# Editing a nanobody against a YqgE/AlgH family protein

Target, a YqgE/AlgH family protein from Fibrobacterota (possibly one domain of it): MQGSAMELPFPLEQFDEAARKELAKLKNGCVLLSKQELEDPNFKSTVVLICVHNNEGAFGLVLNRPSHMPLSEVFDVEGPKKHTRRKIYIGGPVQQNTLHVLQLSDDASEHAVPIAEGVYLGGEWESLEEVLAAPEEDLRLFLGYSGWGSGQLETEILRGAWEVHNPDVRQVVSGSDEFLVGPIDKIRSRLEASDGRHENDDDQRCV

Starting nanobody: EVQLVESGGGLVQAGGSLRLSCVASGITIENAILAWYRQPPGNERDWVATIFGGGTRYADSVKGRFTVSRDNAKNTLYLQMNSLEPEDTATYYCWDLFYQIWGQGTLVTVSS

Modelled complex:
């Protein structure tokens, strides 16, 4: 009676068609929007870029939590105020003293992980000063990251904790905070507008 | 619910010591970036100290006198304040970087 639902990591029979369709949107470069069903306090009212998703789990960066703390209050930073006041985002609760870099670039950087068109995770940097010298429109900086174990994100989506969007990621994370400012409902509207522009291009290739 | 609750403030003579506590709930303090701020009477809130997994940082005005630390088993942040001066009189606040929330504050008064 209870066996298959209790023993399977993904008891799909318990989930309606809408939940399964939402899960089908999950891929590298997708953007998660937290819903009220999400009980984890670390992620309430968050917008999360999924940088890596595979059979071992997922790695993401919260996009809509800018730090209000100047960088010099966390790191030993020298130089002009543009370096000590560099905008930093809080990517998640895991390893909060680790800095992650998203590159906004037309060219692939060697050793950077492609996330979406024009968006890469990581790169090669000799020092924090080199990172801080790059223009803010070219690099986004995050403290910490968001992690999921194997099957965990899929289960959370099936249980209604996240909306999954596939917007123009570079537009979402580019140099202005306009896309990610305000309440979740306003952010959702902007994500939906970006989804709708290109979501059916491949499916609608009739001429 | 994420909450921070400060305690340990009080009246102390100049040159004395106090230890402030900030008990966290709803988060695990071990991996958090946490800070102490203070607001002197009639003034703006000033940064005092930050603690994170790889170290600590201090405002110049408190270096060598104040020490921030944490007790992961008690989920509590501490501020040890030594060689207190009247200029240290303020309401002291605990702050969490990730949630960007404040505690309610604890008043420290340093008398001459």
């Amino acid at each position: 009676m209870q066996g298959s639902a209790m023993e399977l990591p993904f008891p799909l029979e318990q989930f309606d068609e809408a939940a399964r369709k939402e899960l089908a949107k999950l891929k590298n470069g997708c953007v998660l929007l937290s819903k009220q069903e999400l009980e984890d306090p670390n992620f309430k009212s968050t917008v999360v870029l999924i940088c890596v998703h595979n059979n071992e789990g997922a790695f993401g960066l919260v996009l809509n939590r800018p730090s209000h703390m100047p960088l010099s209050e966390v790191f030993d930073v020298e130089g002009p105020k543009k370096h000590t006041r560099r905008k930093i985002y809080i990517g998640g609760p895991v390893q909060q003293n680790t800095l992650h870099v998203l590159q906004l670039s037309d060219d692939a950087s060697e050793h950077a992980v492609p996330i979406a068109e024009g968006v890469y995770l990581g790169g090669e940097w000799e020092s924090l000063e080199e990172v801080l010298a790059a223009p803010e429109e070219d690099l986004r900086l995050f403290l910490g990251y968001s992690g999921w174990g194997s099957g965990q994100l899929e289960t959370e989506i099936l249980r209604g904790a996240w909306e999954v969007h596939n917007p123009d990621v570079r537009q979402v994370v580019s140099g202005s905070d306009e896309f990610l400012v305000g309440p979740i409902d306003k952010i959702r509207s902007r994500l939906e507008a970006s989804d709708g522009r290109h979501e059916n291009d491949d499916d609608q290739r009739c001429v | 619910e994420v909450q921070l609750v400060e305690s340990g403030g009080g009246l102390v003579q100049a040159g004395g010591s106090l230890r402030l506590s900030c008990v966290a709930s709803g988060i695990t303090i071990e991996n958090a970036i946490l800070a102490w701020y203070r607001q002197p009477p009639g003034n703006e809130r000033d940064w005092v100290a930050t603690i994170f997994g790889g170290g600590t940082r201090y405002a110049d005005s408190v270096k060598g006198r104040f020490t921030v630390s944490r007790d992961n088993a008690k989920n509590t942040l501490y501020l040890q304040m030594n060689s207190l001066e009247p200029e240290d009189t303020a309401t002291y606040y605990c702050w969490d970087l990730f949630y960007q929330i404040w505690g309610q504050g604890t008043l420290v008064t340093v008398s001459s």

The site on the target is mostly loops, including Asn42, Arg65 through Met69, Phe75, Asp76, Ile90, Gly92, Pro93, Gln96 and Asn97. It also takes in helical Ser72 through Val74 and, on a strand, Leu143. Numbering runs sequentially along each chain, without an antibody scheme, and every edit is to the binder.

All structures and binding outcomes here are computed predictions, not measurements.

## Phenylalanine 98 to threonine

What is the net effect on predicted binding when the starting design has phenylalanine 98 changed to threonine?

A large loss. In CDR3, Phe98 rests against the target's Asn42, Ile90, Gly92 and Pro93, and with threonine no reliable complex emerges. A short polar side chain probably cannot cover the surface that a flat ring does. The starting design remains the current lead.

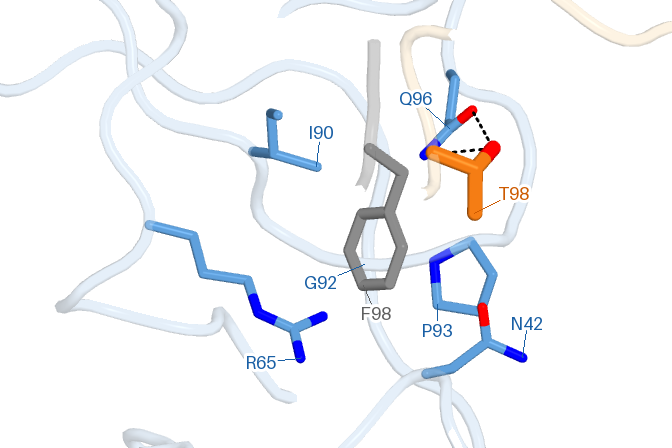
Phenylalanine 98 to threonine near target Asn42, Ile90, Gly92 and Pro93, with the old side chain gray, the new one orange and target residues blue. Dashes in these pictures mark polar contacts in a single prediction; the description keeps to bonds found in a majority of the models.

## Alanine 35 to tyrosine, leucine 97 to serine

Is the modelled effect of alanine 35 to tyrosine with leucine 97 to serine positive, negative or null?

Negative, and the pair is dropped. Ala35 in CDR1 grazes the target's Met69, while Leu97 in CDR3 lies against Met69 and Ile90. The variant has no dependable placement. Tyrosine may crowd the interface, or serine may give up useful hydrophobic contact; the round cannot separate the two.

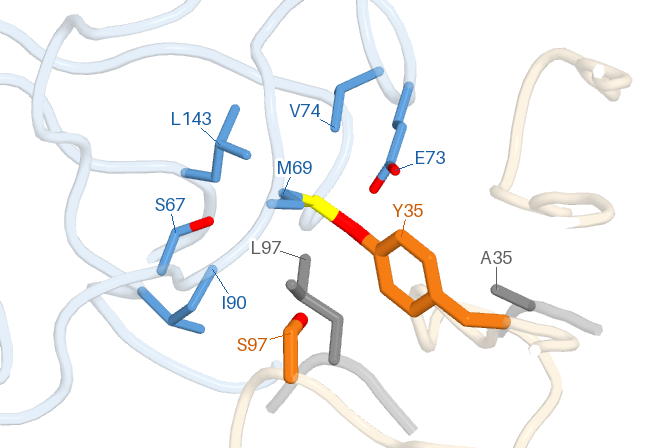
Alanine 35 to tyrosine and leucine 97 to serine, near target Met69, Val74 and Ile90.

## Glycine 53 to serine

Which way does predicted binding move with glycine 53 to serine?

Essentially neither way. This CDR2 position goes from brushing the target's Asn97 to hydrogen bonding with it, while the binder's Tyr37 loses contact with target Met69. The new bond may do little more than replace one to water. The current lead keeps glycine.

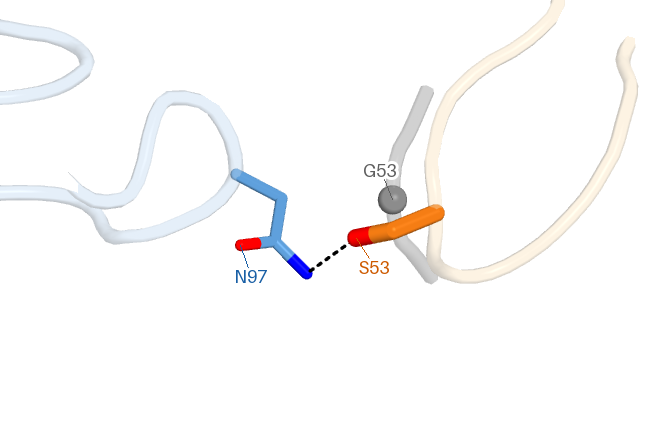
Glycine 53 to serine beside target Asn97.

## Phenylalanine 98 to tyrosine

What net change in binding is expected from phenylalanine 98 to tyrosine?

A gain, and this variant becomes the current lead. Tyrosine preserves the ring's packing and adds hydrogen bonds to the target's Arg65 and the backbone of Asn42, although binder Tyr37 slips off target Met69. The likely advantage is a hydroxyl that reaches polar partners while the ring stays seated.

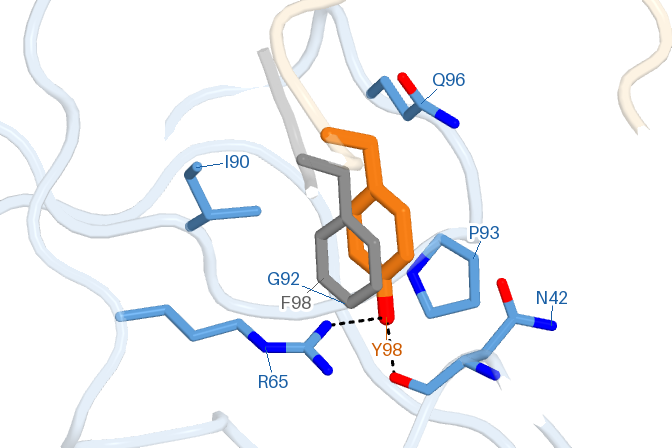
Phenylalanine 98 to tyrosine among target Asn42, Arg65, Ile90, Gly92 and Pro93.

## Threonine 28 to isoleucine, asparagine 31 to aspartate

Do threonine 28 to isoleucine and asparagine 31 to aspartate together have a positive, negative or null effect on predicted affinity?

Positive, and both CDR1 edits enter the current lead. Position 28 makes no lasting target contact before or after, and position 31 only skims the target's Gln96 either way. Binder Leu97 even loses its packing against target Ile90. The contacts do not explain the gain, and neither edit can be credited alone.

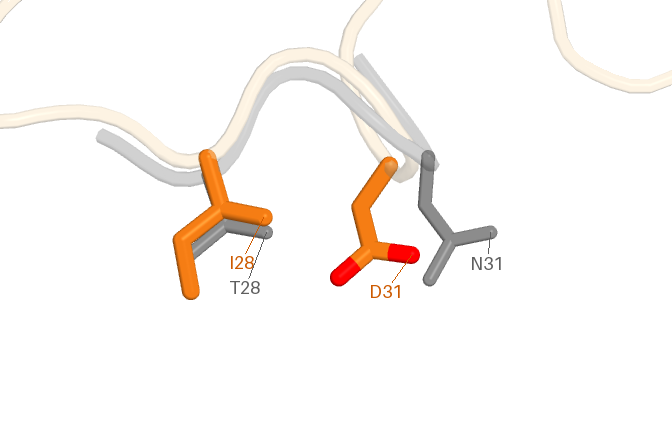
Threonine 28 to isoleucine and asparagine 31 to aspartate, with no target residue close enough to draw.

## Aspartate 31 to isoleucine

In which direction does aspartate 31 to isoleucine shift modelled binding?

There is no clear shift, so aspartate stays. Both side chains make only glancing contact with the target's Gln96. That an acid and a hydrocarbon fare alike suggests that this peripheral position has little chemical preference.

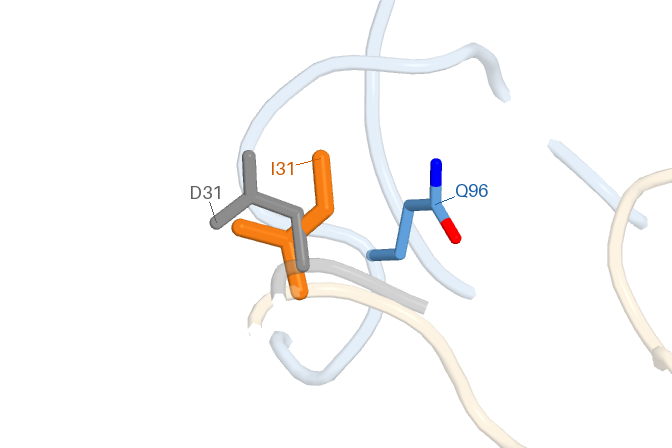
Aspartate 31 to isoleucine near target Gln96.

## Tyrosine 98 to valine

What happens to predicted binding when the current lead takes tyrosine 98 to valine?

It falls sharply, and tyrosine is retained. Tyr98 hydrogen bonds to the target's Asn42 and Arg65 and lies across Ile90, Gly92, Pro93 and Gln96. With valine, no trustworthy complex forms. Alongside the threonine result, this suggests that a short branched side chain, polar or not, cannot replace the ring.

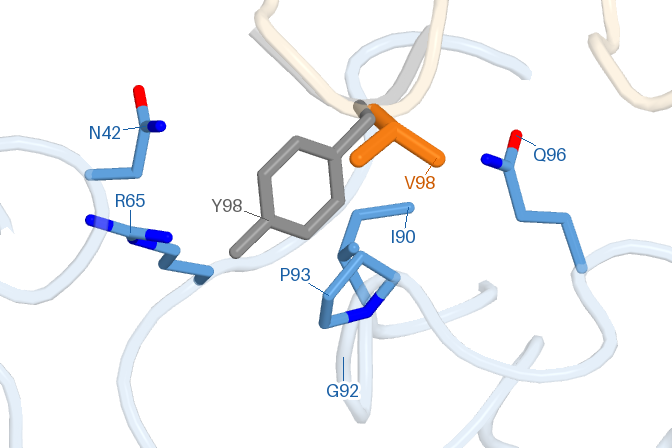
Tyrosine 98 to valine among target Asn42, Arg65, Ile90, Pro93 and Gln96.

## Phenylalanine 52 to isoleucine

Is phenylalanine 52 to isoleucine positive, negative or null for computed affinity?

Strongly positive, and it joins the current lead. In CDR2, Phe52 hardly reaches the target's Val74, whereas Ile52 nestles against Phe75 and Asn97. Binder Leu97 also regains target Ile90 and picks up Leu143, though binder Thr50 leaves target Met69. The smaller, branched side chain may let the two surfaces settle together more closely.

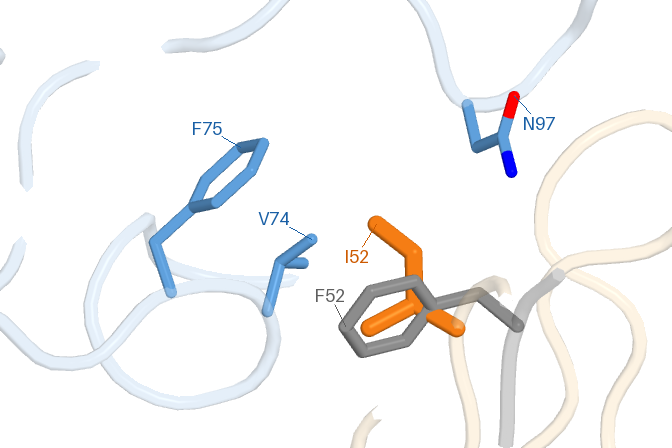
Phenylalanine 52 to isoleucine near target Val74, Phe75 and Asn97.

## Arginine 57 to glutamate

Where does predicted binding go with arginine 57 to glutamate?

Steeply downward, so arginine stays. Arg57 in CDR2 forms a salt bridge with the target's Asp76, hydrogen bonds to the backbone of Ser72 and Phe75, and runs along Val74. The glutamate variant finds no convincing placement. Putting a negative charge beside Asp76 plausibly creates repulsion.

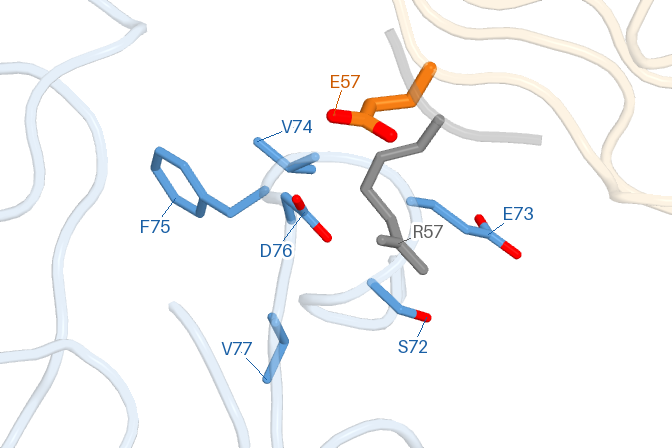
Arginine 57 to glutamate beside target Ser72, Val74, Phe75 and Asp76.

## Alanine 35 to lysine, arginine 57 to valine

What is the net modelled effect of alanine 35 to lysine with arginine 57 to valine?

A large loss, with no reliable complex, and neither edit is kept. Lysine brings a long, charged side chain to where alanine just reaches the target's Met69. Valine offers nothing polar to target Asp76, arginine's former partner. Either or both could be responsible.

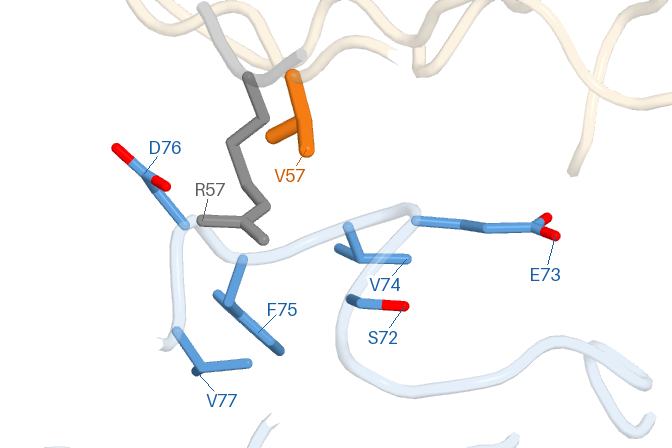
Arginine 57 to valine beside target Ser72, Val74, Phe75 and Asp76.

## Isoleucine 33 to glutamate, tyrosine 98 to glutamate

Is the expected effect on affinity of isoleucine 33 to glutamate with tyrosine 98 to glutamate positive, negative or null?

Strongly negative, leaving the current lead unchanged. Ile33 in CDR1 sits against the target's Asn97 and Leu143, and Tyr98 covers the patch around Ile90 and Pro93. The variant cannot be placed with confidence. Burying charge against these largely nonpolar surfaces is probably costly, though each edit's share is unknown.

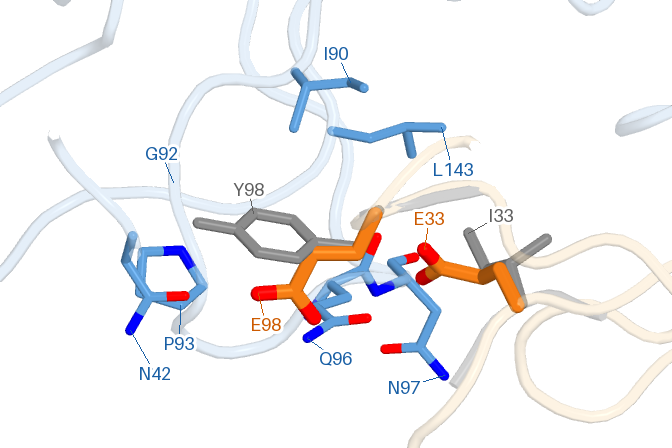
Isoleucine 33 to glutamate and tyrosine 98 to glutamate, laid onto the earlier design's pose near target Asn42, Ile90, Pro93, Asn97 and Leu143.

## Isoleucine 52 to threonine

Does isoleucine 52 to threonine move predicted binding up, down or not at all?

Hardly at all, so isoleucine remains. Threonine gives up the packing against target Phe75 and Asn97 and only brushes Val74 and Asn97. In possible compensation, the backbones of binder Asp31 and Gly53 hydrogen bond to target Asn97, and binder Ile33 meets target Val74. Compact shape may matter more at position 52 than hydrophobicity.

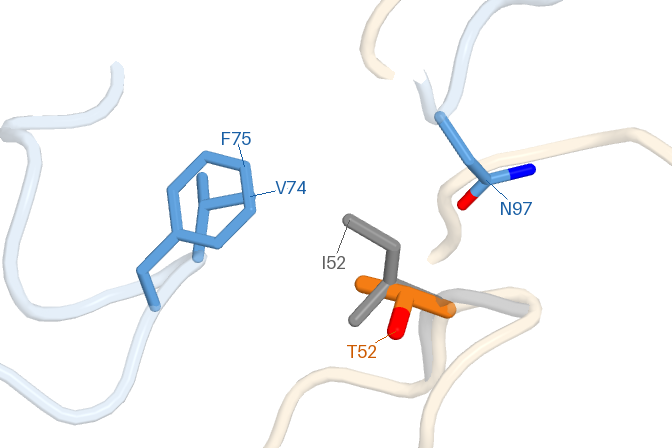
Isoleucine 52 to threonine near target Val74, Phe75 and Asn97.

## Alanine 35 to serine, glycine 53 to valine

What net effect do alanine 35 to serine and glycine 53 to valine have on computed binding?

A large loss, and both are set aside. Ser35 loses alanine's faint contact with target Met69, and Val53, like glycine, only grazes target Asn97. Binder Ile33 and Leu97 both leave target Leu143, and binder Ile52 leaves target Phae75's side of the site, despite new contacts with target Asn42, Glu73 and Val74. This disturbed hydrophobic packing may explain the drop, but it cannot be traced to one edit.

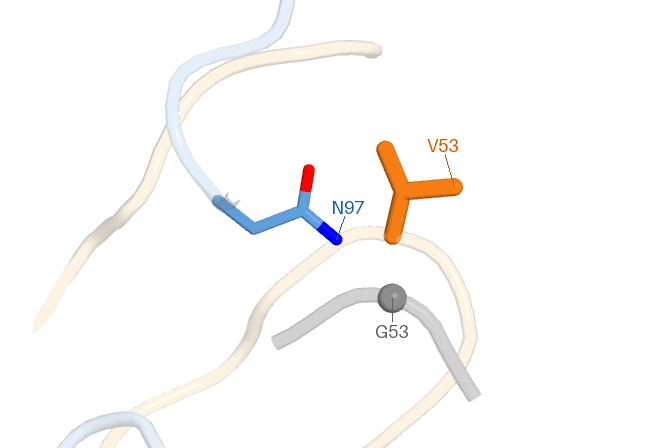
Glycine 53 to valine beside target Asn97.

## Tyrosine 98 to arginine, glutamine 100 to arginine

For tyrosine 98 to arginine with glutamine 100 to arginine, is the predicted effect positive, negative or null?

Strongly negative, with no credible complex, so the current lead stands. Gln100 in CDR3 hydrogen bonds to the backbone of the target's Pro66 and His68 and rests on Ser67 and Ile90. The edits replace both it and the Tyr98 ring with positive charges near target Arg65. Repulsion or lost packing could account for the result, and neither edit is isolated.

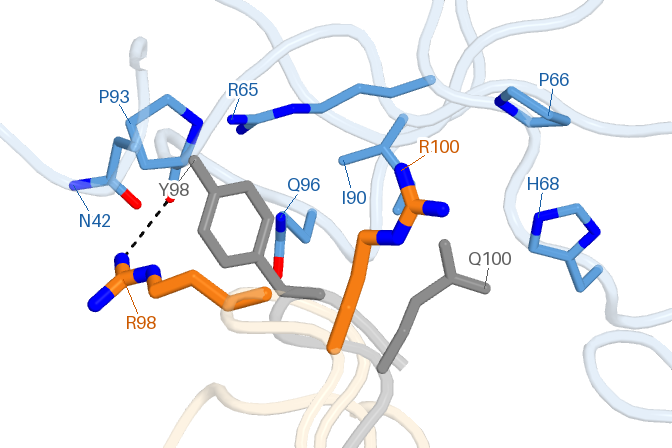
Tyrosine 98 to arginine and glutamine 100 to arginine near target Arg65, Pro66, His68, Ile90 and Pro93.

## Isoleucine 33 to valine, arginine 57 to serine

Which way does modelled binding move with isoleucine 33 to valine and arginine 57 to serine?

Upward, and both are carried forward. Val33 keeps contact with the target's Asn97 but lets go of Leu143. Ser57 simply rests against target Asp76, without arginine's salt bridge or backbone bonds.

Elsewhere, binder Trp47 gains a hydrogen bond to the backbone of target Glu73, and binder Thr50 and Ile52 close on target Val74. Binder Tyr37, Trp95 and Gln100 lose their links to target Glu73, Met69 and Pro66, respectively. Smaller side chains may allow a snugger fit at the helix, though the credit belongs to the pair. The salt bridge appears dispensable, which supports repulsion as the explanation for the glutamate result.

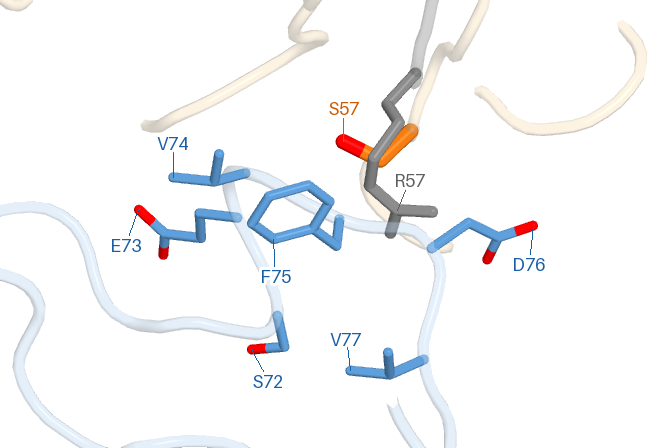
Arginine 57 to serine beside target Ser72, Val74, Phe75 and Asp76.

## What this target wants from a binder

The best design overall is this last variant: EVQLVESGGGLVQAGGSLRLSCVASGIIIEDAVLAWYRQPPGNERDWVATIIGGGTSYADSVKGRFTVSRDNAKNTLYLQMNSLEPEDTATYYCWDLYYQIWGQGTLVTVSS

It differs from the start by Ile28, Asp31, Val33, Ile52, Ser57 and Tyr98. It is predicted to bind far better, with a confidently modelled interface.

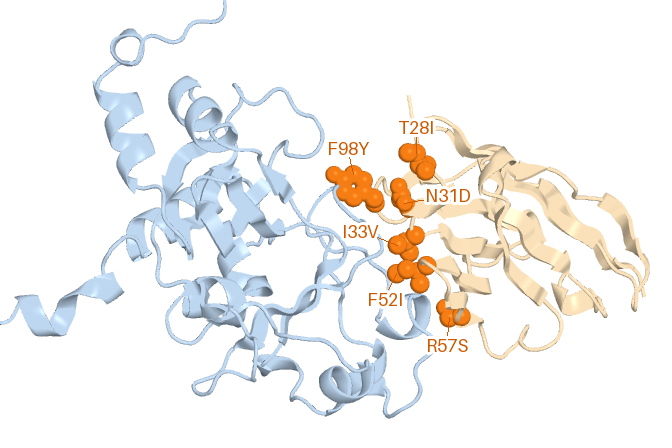
The whole final complex, with the target pale blue, the binder pale orange and side chains that differ from the start as orange spheres.

The predictions favor an aromatic ring at binder position 98, preferably tyrosine, covering target Ile90, Gly92 and Pro93 and hydrogen bonding to Asn42. Beside it, binder Leu97 supplies hydrophobic contact with target Met69, Ile90 and Leu143, and binder Gln100 bonds to the target backbone at Ser67, although neither is tested alone.

At binder position 52 they favor a compact branched side chain, isoleucine or threonine, facing target Val74 and Asn97. Binder Trp47 and Thr50, never edited, hold the backbone of target Glu73. A small hydrophobic residue at binder position 33 and serine at 57 do well together.

They argue against short or charged replacements at binder position 98, phenylalanine at 52, and an acid at 57 facing target Asp76. Alanine is the safest choice at binder position 35, since every variant changing it fares worse, though always in company with another edit.